# Editing a minibinder against a CdiA nuclease domain protein

Target sequence: MTKRVGKVIKIAGLNVWPHEQYMADQLANAGYTVEFIKPSNTRYQSTPDVYIDGEKWEMKSPRASSLKAVERNLKLGSWQSSKIVFTARRMKNIPDKAVQRELTKKLAELSKITVIKFITRHGDIIDIQ

Starting binder: PETLYERADRAVKEVAHEGDPDAVGKLKGALRFYREAARTADDPELRAASRKRAEQLQDIIDSEEQ

The target was a tRNA nuclease CdiA C-terminal domain-containing protein from a Candidatus Saccharibacteria bacterium, possibly just one domain of it. The site combined a helical stretch, including target Arg72, Lys75, Leu76 and Trp79, with loop residues such as Arg63 and Arg90. The binder had 66 residues and three helices.

Every structure and binding outcome here was computed, and nothing was measured. Each round edited the template, meaning the best design so far, and was compared with it.

## Round 1: H17N

Binder His17, at the end of helix 1, lay against target Trp17 and hydrogen-bonded to Arg90 through its backbone. H17N was predicted to leave binding about the same, so the template stayed.

Asn17 kept the Arg90 bond and traded the Trp17 contact for a hydrogen bond to Thr47, while binder Asp59 lost its salt bridge to Lys75. Gains and losses may have cancelled.

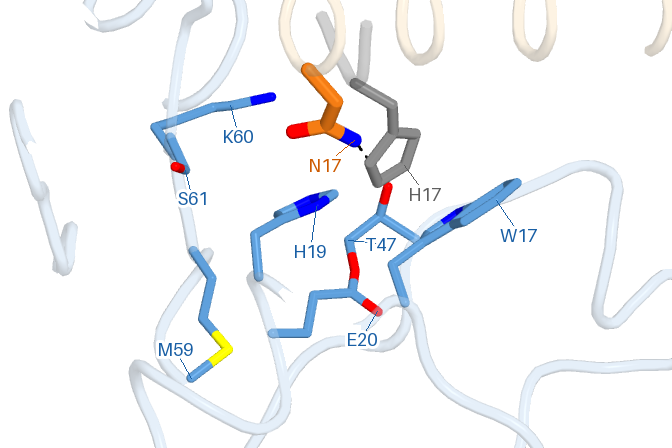
H17N, with the old side chain gray, the new one orange and target residues, including Trp17, His19 and Thr47, blue. Only one of the repeated predictions is pictured each time, with dashes for its possible hydrogen bonds; the discussion ignores those that don't recur across predictions.

## Round 2: R53V + E64W

Both positions sat in binder helix 3, where Arg53 rested on target Trp79 and Glu64 lay along Arg72 in a salt bridge. Predicted affinity for the variant went down.

No reliable pose emerged. Valine has little reach and tryptophan cannot supply a negative charge, so either edit could have been responsible.

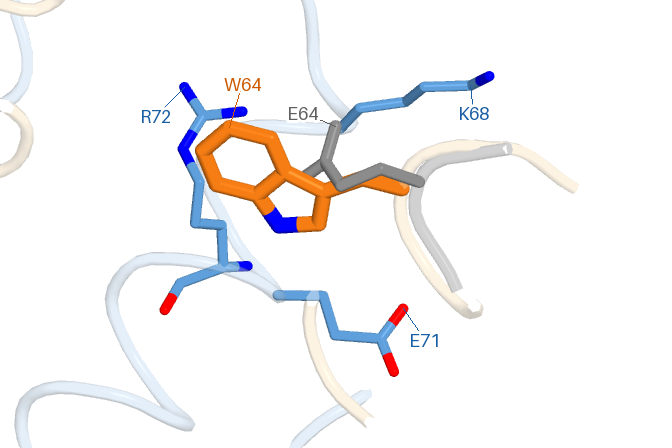
E64W near target Lys68, Glu71 and Arg72, with the variant laid onto the earlier design's pose.

## Round 3: R53M

This edit changed only binder Arg53, the neighbor of target Trp79. Modelled affinity diminished versus the template.

The complex could not be modelled with confidence. Methionine is long and flexible, but it lacks arginine's flat, charged guanidinium group, which can stack on an indole ring and may have mattered here.

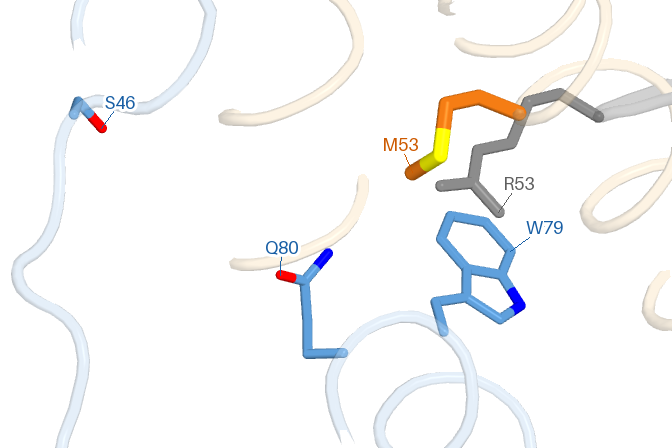
R53M beside target Ser46, Trp79 and Gln80.

## Round 4: E64P

Proline replaced binder Glu64, the partner of target Arg72 near the end of helix 3. The variant's predicted binding was judged worse than the template's.

Its placement was uncertain. Proline removed the charge and, having no backbone NH, may also have disturbed the last helical turn.

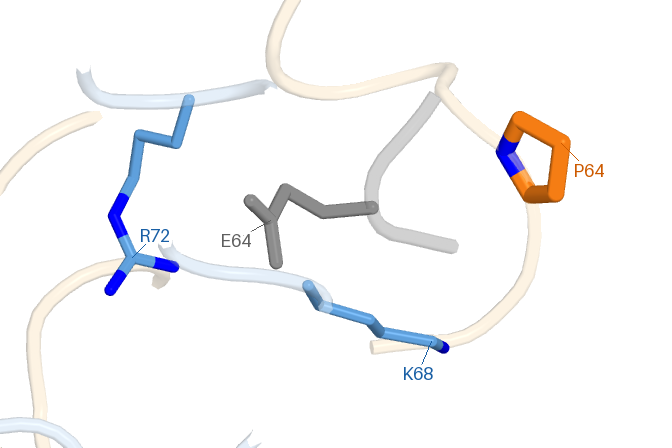
E64P near target Lys68 and Arg72, with the variant laid onto the earlier design's pose.

## Round 5: E64L

Binder Glu64, with its salt bridge to target Arg72, became leucine. This edit impaired computed binding.

Again there was no trustworthy pose. Leucine suits helices and could in principle cover an arginine's aliphatic stem, so the missing carboxylate was the simplest explanation shared with proline.

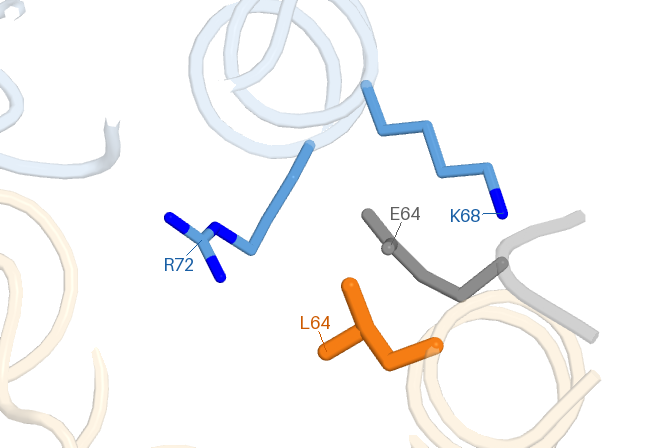
E64L beside target Lys68 and Arg72.

## Round 6: A23S + E64M

Binder Ala23 in helix 2 and Glu64 in helix 3 both touched target Arg72. The pair of edits was predicted to weaken binding.

The model did not settle on a binding mode. Another uncharged residue at 64 fitted the earlier pattern, leaving the effect of serine's added hydroxyl unknown.

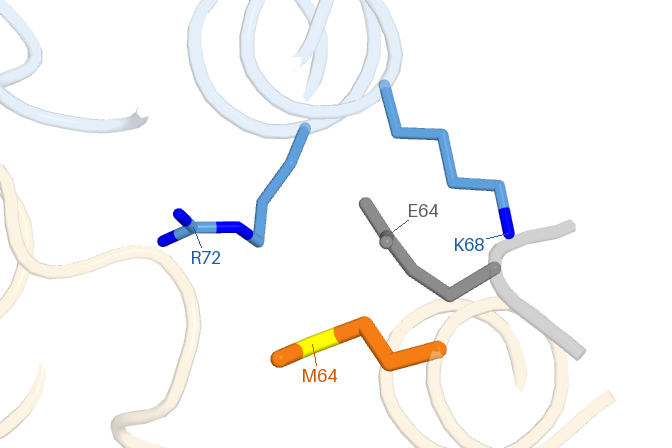
E64M beside target Lys68 and Arg72.

## Round 7: L57I + E64R

In binder helix 3, Leu57 contacted target Trp79 and Glu64 paired with Arg72. Predicted affinity for this variant fell sharply.

No dependable pose was found. Arg64 would bring positive charge toward target Lys68 and Arg72, making repulsion plausible, although beta-branched isoleucine could also have fitted the helix poorly.

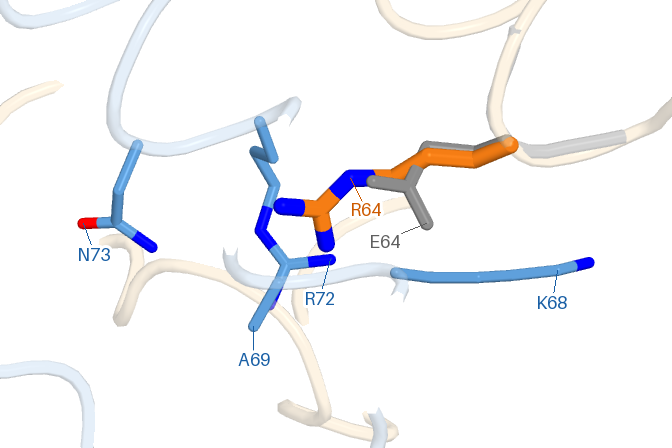
E64R near target Lys68, Ala69, Arg72 and Asn73, with the variant laid onto the earlier design's pose.

## Round 8: P21G + E64D

Binder Pro21, early in helix 2, had no consistent target contact, whereas Glu64 was salt-bridged to Arg72. Modelled affinity improved, and the variant became the template.

Asp64 kept both the packing and the salt bridge with Arg72 and added a backbone hydrogen bond to Lys68. The shorter acid may have let the helix end sit closer. Gly21 made no steady contact but could have altered the backbone's flexibility, so the credit belonged to the pair.

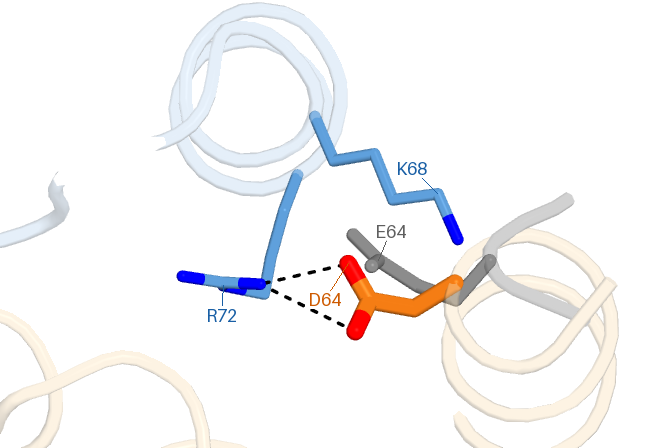
E64D beside target Lys68 and Arg72.

## Round 9: G19P

Binder Gly19, in the loop between helices 1 and 2, only grazed target Arg63. The variant's predicted binding was judged equivalent, and it was not kept.

Pro19 had no stable contact, but neighboring binder Asp20 now touched target Ser65 and hydrogen-bonded to its side chain and backbone. Those additions brought no evident net benefit.

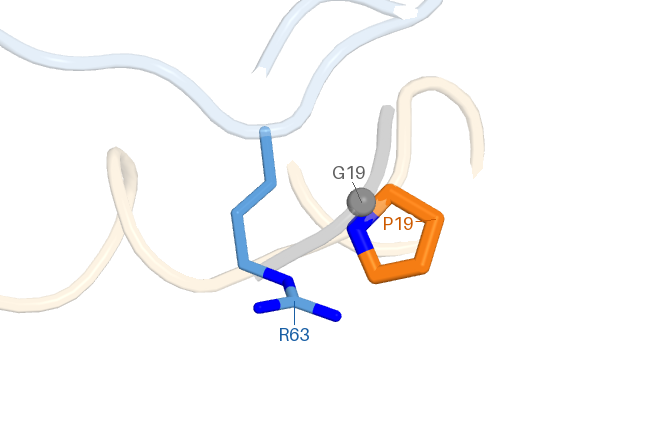
G19P beside target Arg63.

## Round 10: A16L + K52E

Binder Ala16 in helix 1 lightly touched target Asn73 and Arg90, while Lys52 in helix 3 had no regular partner. Together the edits severely impaired computed binding.

The pose was unreliable. Leucine may have been too bulky where helix 1 approached the target, but the charge reversal at 52 could not be ruled out.

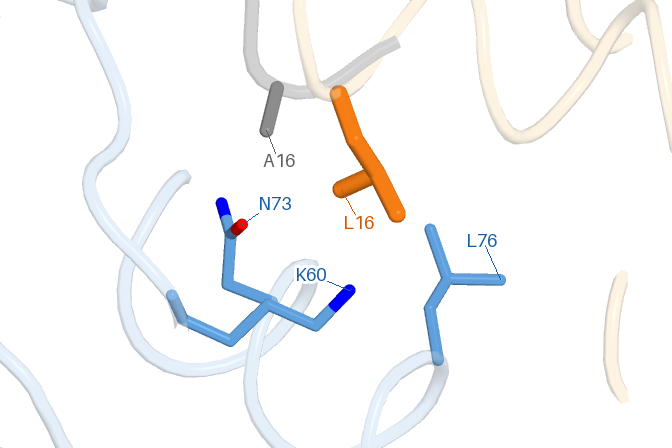
A16L near target Lys60, Asn73 and Leu76.

## Round 11: E6D + K13Y

In binder helix 1, Glu6 leaned on target Arg43 and Lys13 made no lasting contact. These edits were predicted to leave binding essentially unchanged, and neither was carried forward.

The shorter Asp6 lost Arg43. Tyr13 packed against and hydrogen-bonded to target Trp17, and binder His17 gained a hydrogen bond to target Glu20. One edit may have offset the other.

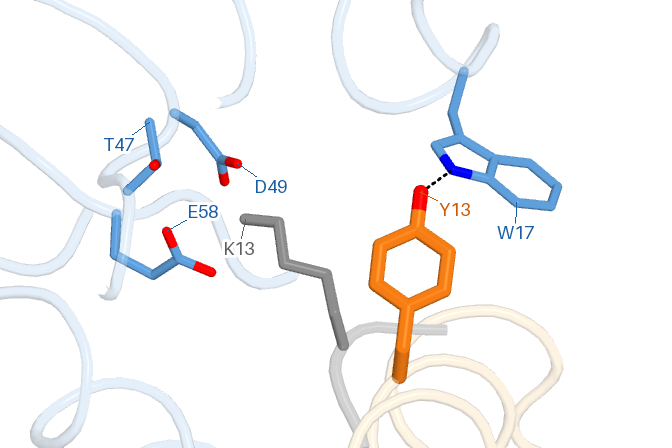
K13Y near target Trp17, Thr47, Asp49 and Glu58.

## Round 12: R53K

Lysine replaced binder Arg53 against target Trp79, preserving the positive charge. Predicted affinity dropped.

Lys53 still touched Trp79, so the contacts alone did not explain the result. Taken with methionine, it suggested that neither length nor charge sufficed, and that the guanidinium group itself suited this spot.

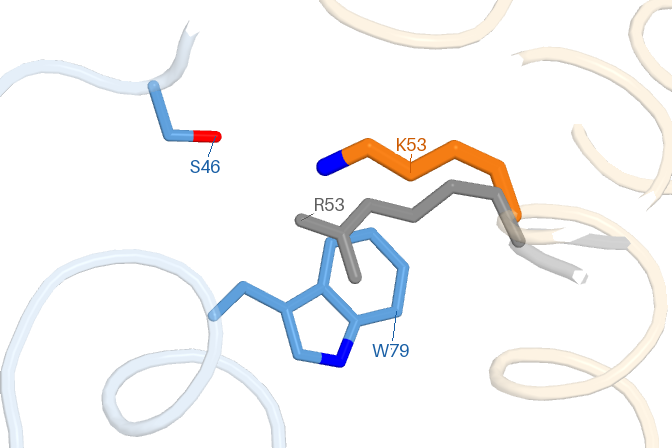
R53K beside target Ser46 and Trp79.

## Round 13: H17Q + I60Q

In this template, binder His17 packed and hydrogen-bonded with target Trp17 and His19. Ile60 in helix 3 lay across Arg72, Lys75 and Leu76. Modelled affinity diminished with the two edits.

Gln17 kept touching Trp17 and made a backbone hydrogen bond to Arg63, but lost His19. Gln60 lost Leu76, and binder Leu27 came away from Arg72. A polar amide at 60 may have loosened the hydrophobic packing, despite new hydrogen bonds from binder Asp20 to Ser65, though neither edit was isolated.

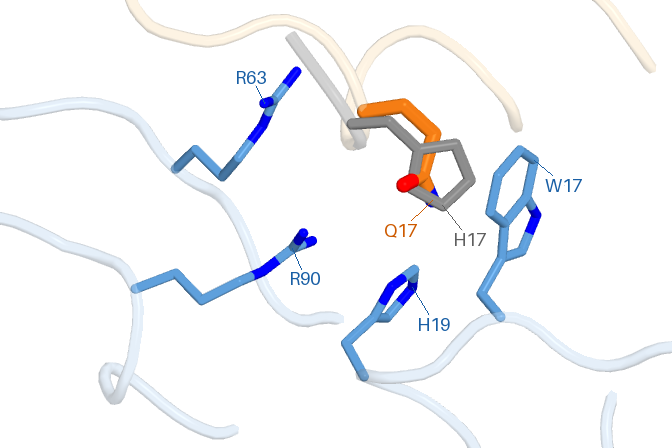
H17Q among target Trp17, His19, Arg63 and Arg90.

## Round 14: Y34F + L57Q

Binder Tyr34 in helix 2 brushed target Trp79, and Leu57 sat against the same ring. The variant's predicted binding was judged worse.

Phe34 had no steady contact, and Gln57 only skimmed Leu76. Binder Arg53 also lost Trp79, and Leu27 lost Arg72. The cluster around the tryptophan seemed to have loosened, plausibly because position 57 turned polar, although losing the tyrosine hydroxyl could have contributed.

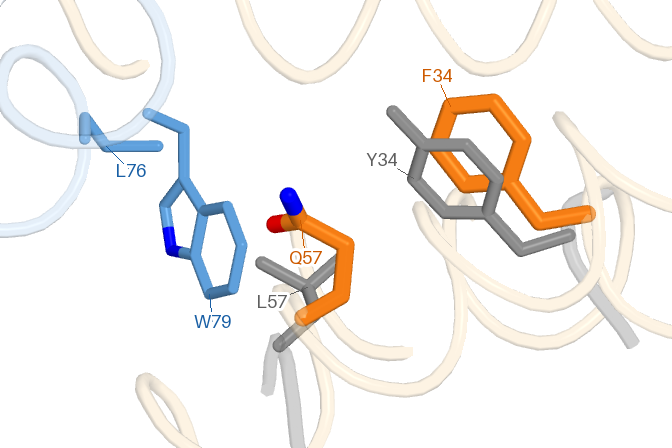
L57Q and Y34F beside target Leu76 and Trp79.

## Round 15: H17W + D20M

Binder His17 engaged target Trp17 and His19, while Asp20, at the start of helix 2, had no persistent contact in this template. The edits greatly impaired computed binding.

No convincing pose resulted. Tryptophan may have crowded the site, and methionine removed an acid that had reached Ser65 in other variants. Their effects could not be separated.

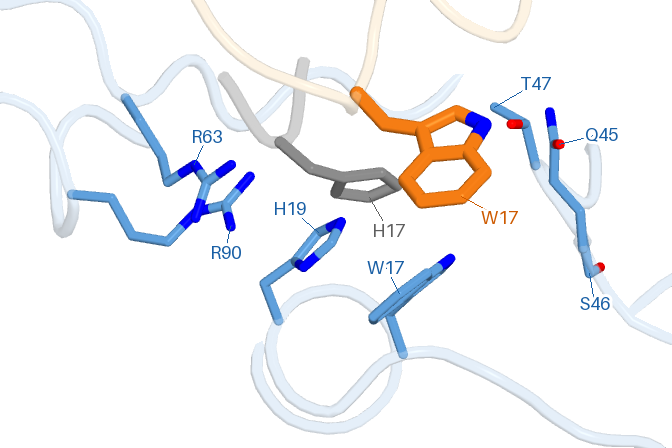
H17W among target residues including Trp17, His19, Thr47, Arg63 and Arg90.

## Round 16: D43E

Binder Asp43, in the loop before helix 3, hydrogen-bonded to target Tyr44. D43E was predicted to make little difference to binding, so the template stayed.

Glu43 made the same bond, suggesting that the loop could accommodate either length of acid.

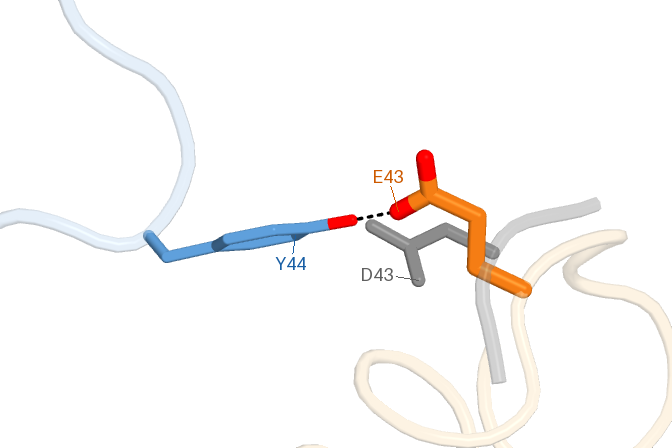
D43E beside target Tyr44.

## Round 17: H17N

The edit from round 1 returned, now in the template carrying P21G + E64D, where binder His17 contacted target Trp17 and His19. Predicted affinity rose substantially, and this variant became the template.

Asn17 gave up both partners and hydrogen-bonded to Arg90. Binder Ala16 gained a backbone-to-backbone hydrogen bond with Arg63, and Asp20 bonded to the backbone of Ser66. The small amide may have let this end of the binder settle against the target loop. Since the same edit had been neutral earlier, its benefit apparently depended on one or both round 8 edits.

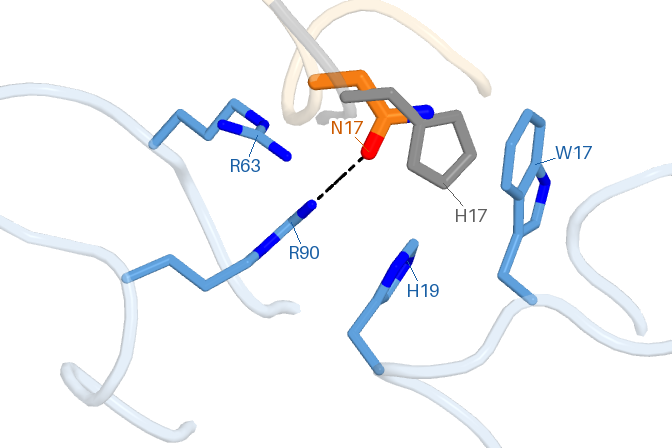
H17N among target Trp17, His19, Arg63 and Arg90.

## Round 18: E18K + G19P

In the binder's first loop, Glu18 made glancing contact with target Arg63 and Ala64, and Gly19 had no steady partner. Modelled affinity was roughly retained, and the edits were not adopted.

Lys18 touched the same residues just as lightly, and Pro19 grazed Ala64. Binder Val15 and Leu27 picked up Leu76, and Glu6 reached Tyr44, without a net gain. Tolerance of both charge reversal and proline suggested that these loop side chains contributed little.

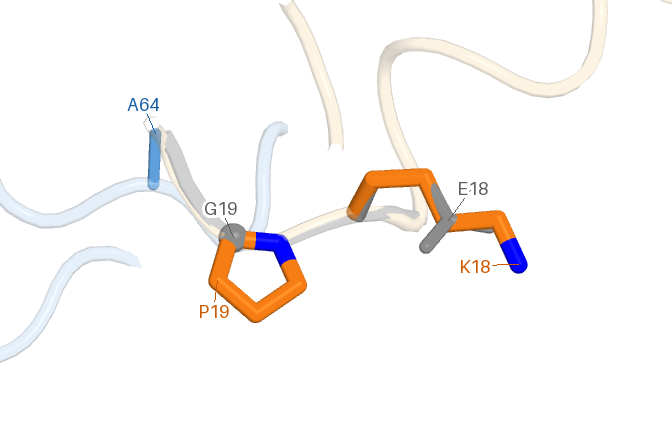
E18K + G19P beside target Ala64.

## Round 19: D20Y

Binder Asp20 now nestled against target Ala64 and Ser66, hydrogen-bonded to the Ser65 side chain and the backbones of both serines, and formed a salt bridge with Arg72. Predicted binding for D20Y was judged worse, and the template stayed.

Tyr20 held no steady contact. Binder Tyr5 met target Tyr44, Lys13 paired with Asp49 and Glu14 touched Trp17, suggesting a shifted pose. A bulky neutral ring probably could not replace a compact carboxylate that both accepted hydrogen bonds and balanced a charge.

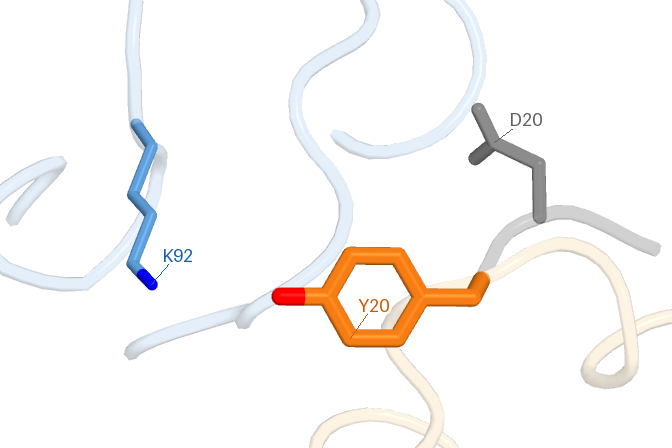
D20Y near target Lys92, with the old binder laid onto the new pose.

## The final design and what the target wants

The best design came from round 17 and carried H17N + P21G + E64D. Its predicted binding was far better than the start's, with a confidently modelled interface.

Final binder: PETLYERADRAVKEVANEGDGDAVGKLKGALRFYREAARTADDPELRAASRKRAEQLQDIIDSDEQ

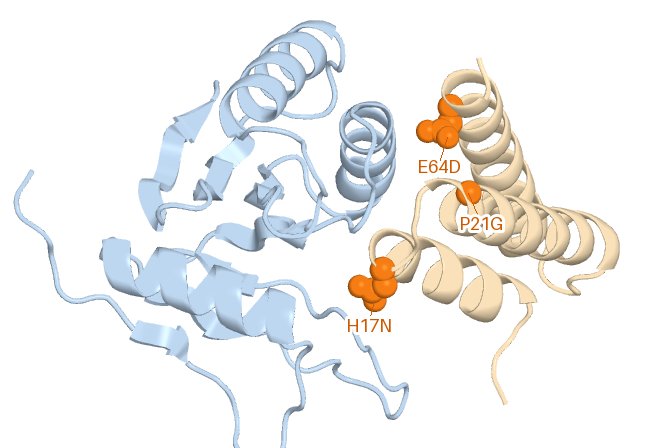
The final complex, with the target pale blue, the binder pale orange and side chains that differ from the start shown as orange spheres.

The predictions favored acids on the binder around target Arg72. Asp64 paired with it from helix 3, and Asp20 did so from helix 2 while also bonding to the Ser65 and Ser66 loop. Every variant that removed either acid fared worse.

Around target Leu76 and Trp79, the favored design kept a largely hydrophobic surface of binder Val12, Tyr34, Leu57 and Ile60, flanked by Arg53 and Gln56. Arginine at 53 outperformed both lysine and methionine. At the end of helix 1, the models preferred Asn17 bonding to target Arg90, a gain seen only alongside P21G + E64D, with Ala16 close enough to meet the Arg63 backbone. Binder positions 18, 19 and 43 tolerated the edits tried.

The predictions argued against neutral or positive residues at 64 and an aromatic ring at 20. More tentatively, because the evidence came from paired edits, they also argued against bulky residues at 16 and 17 and polar ones at 57 and 60.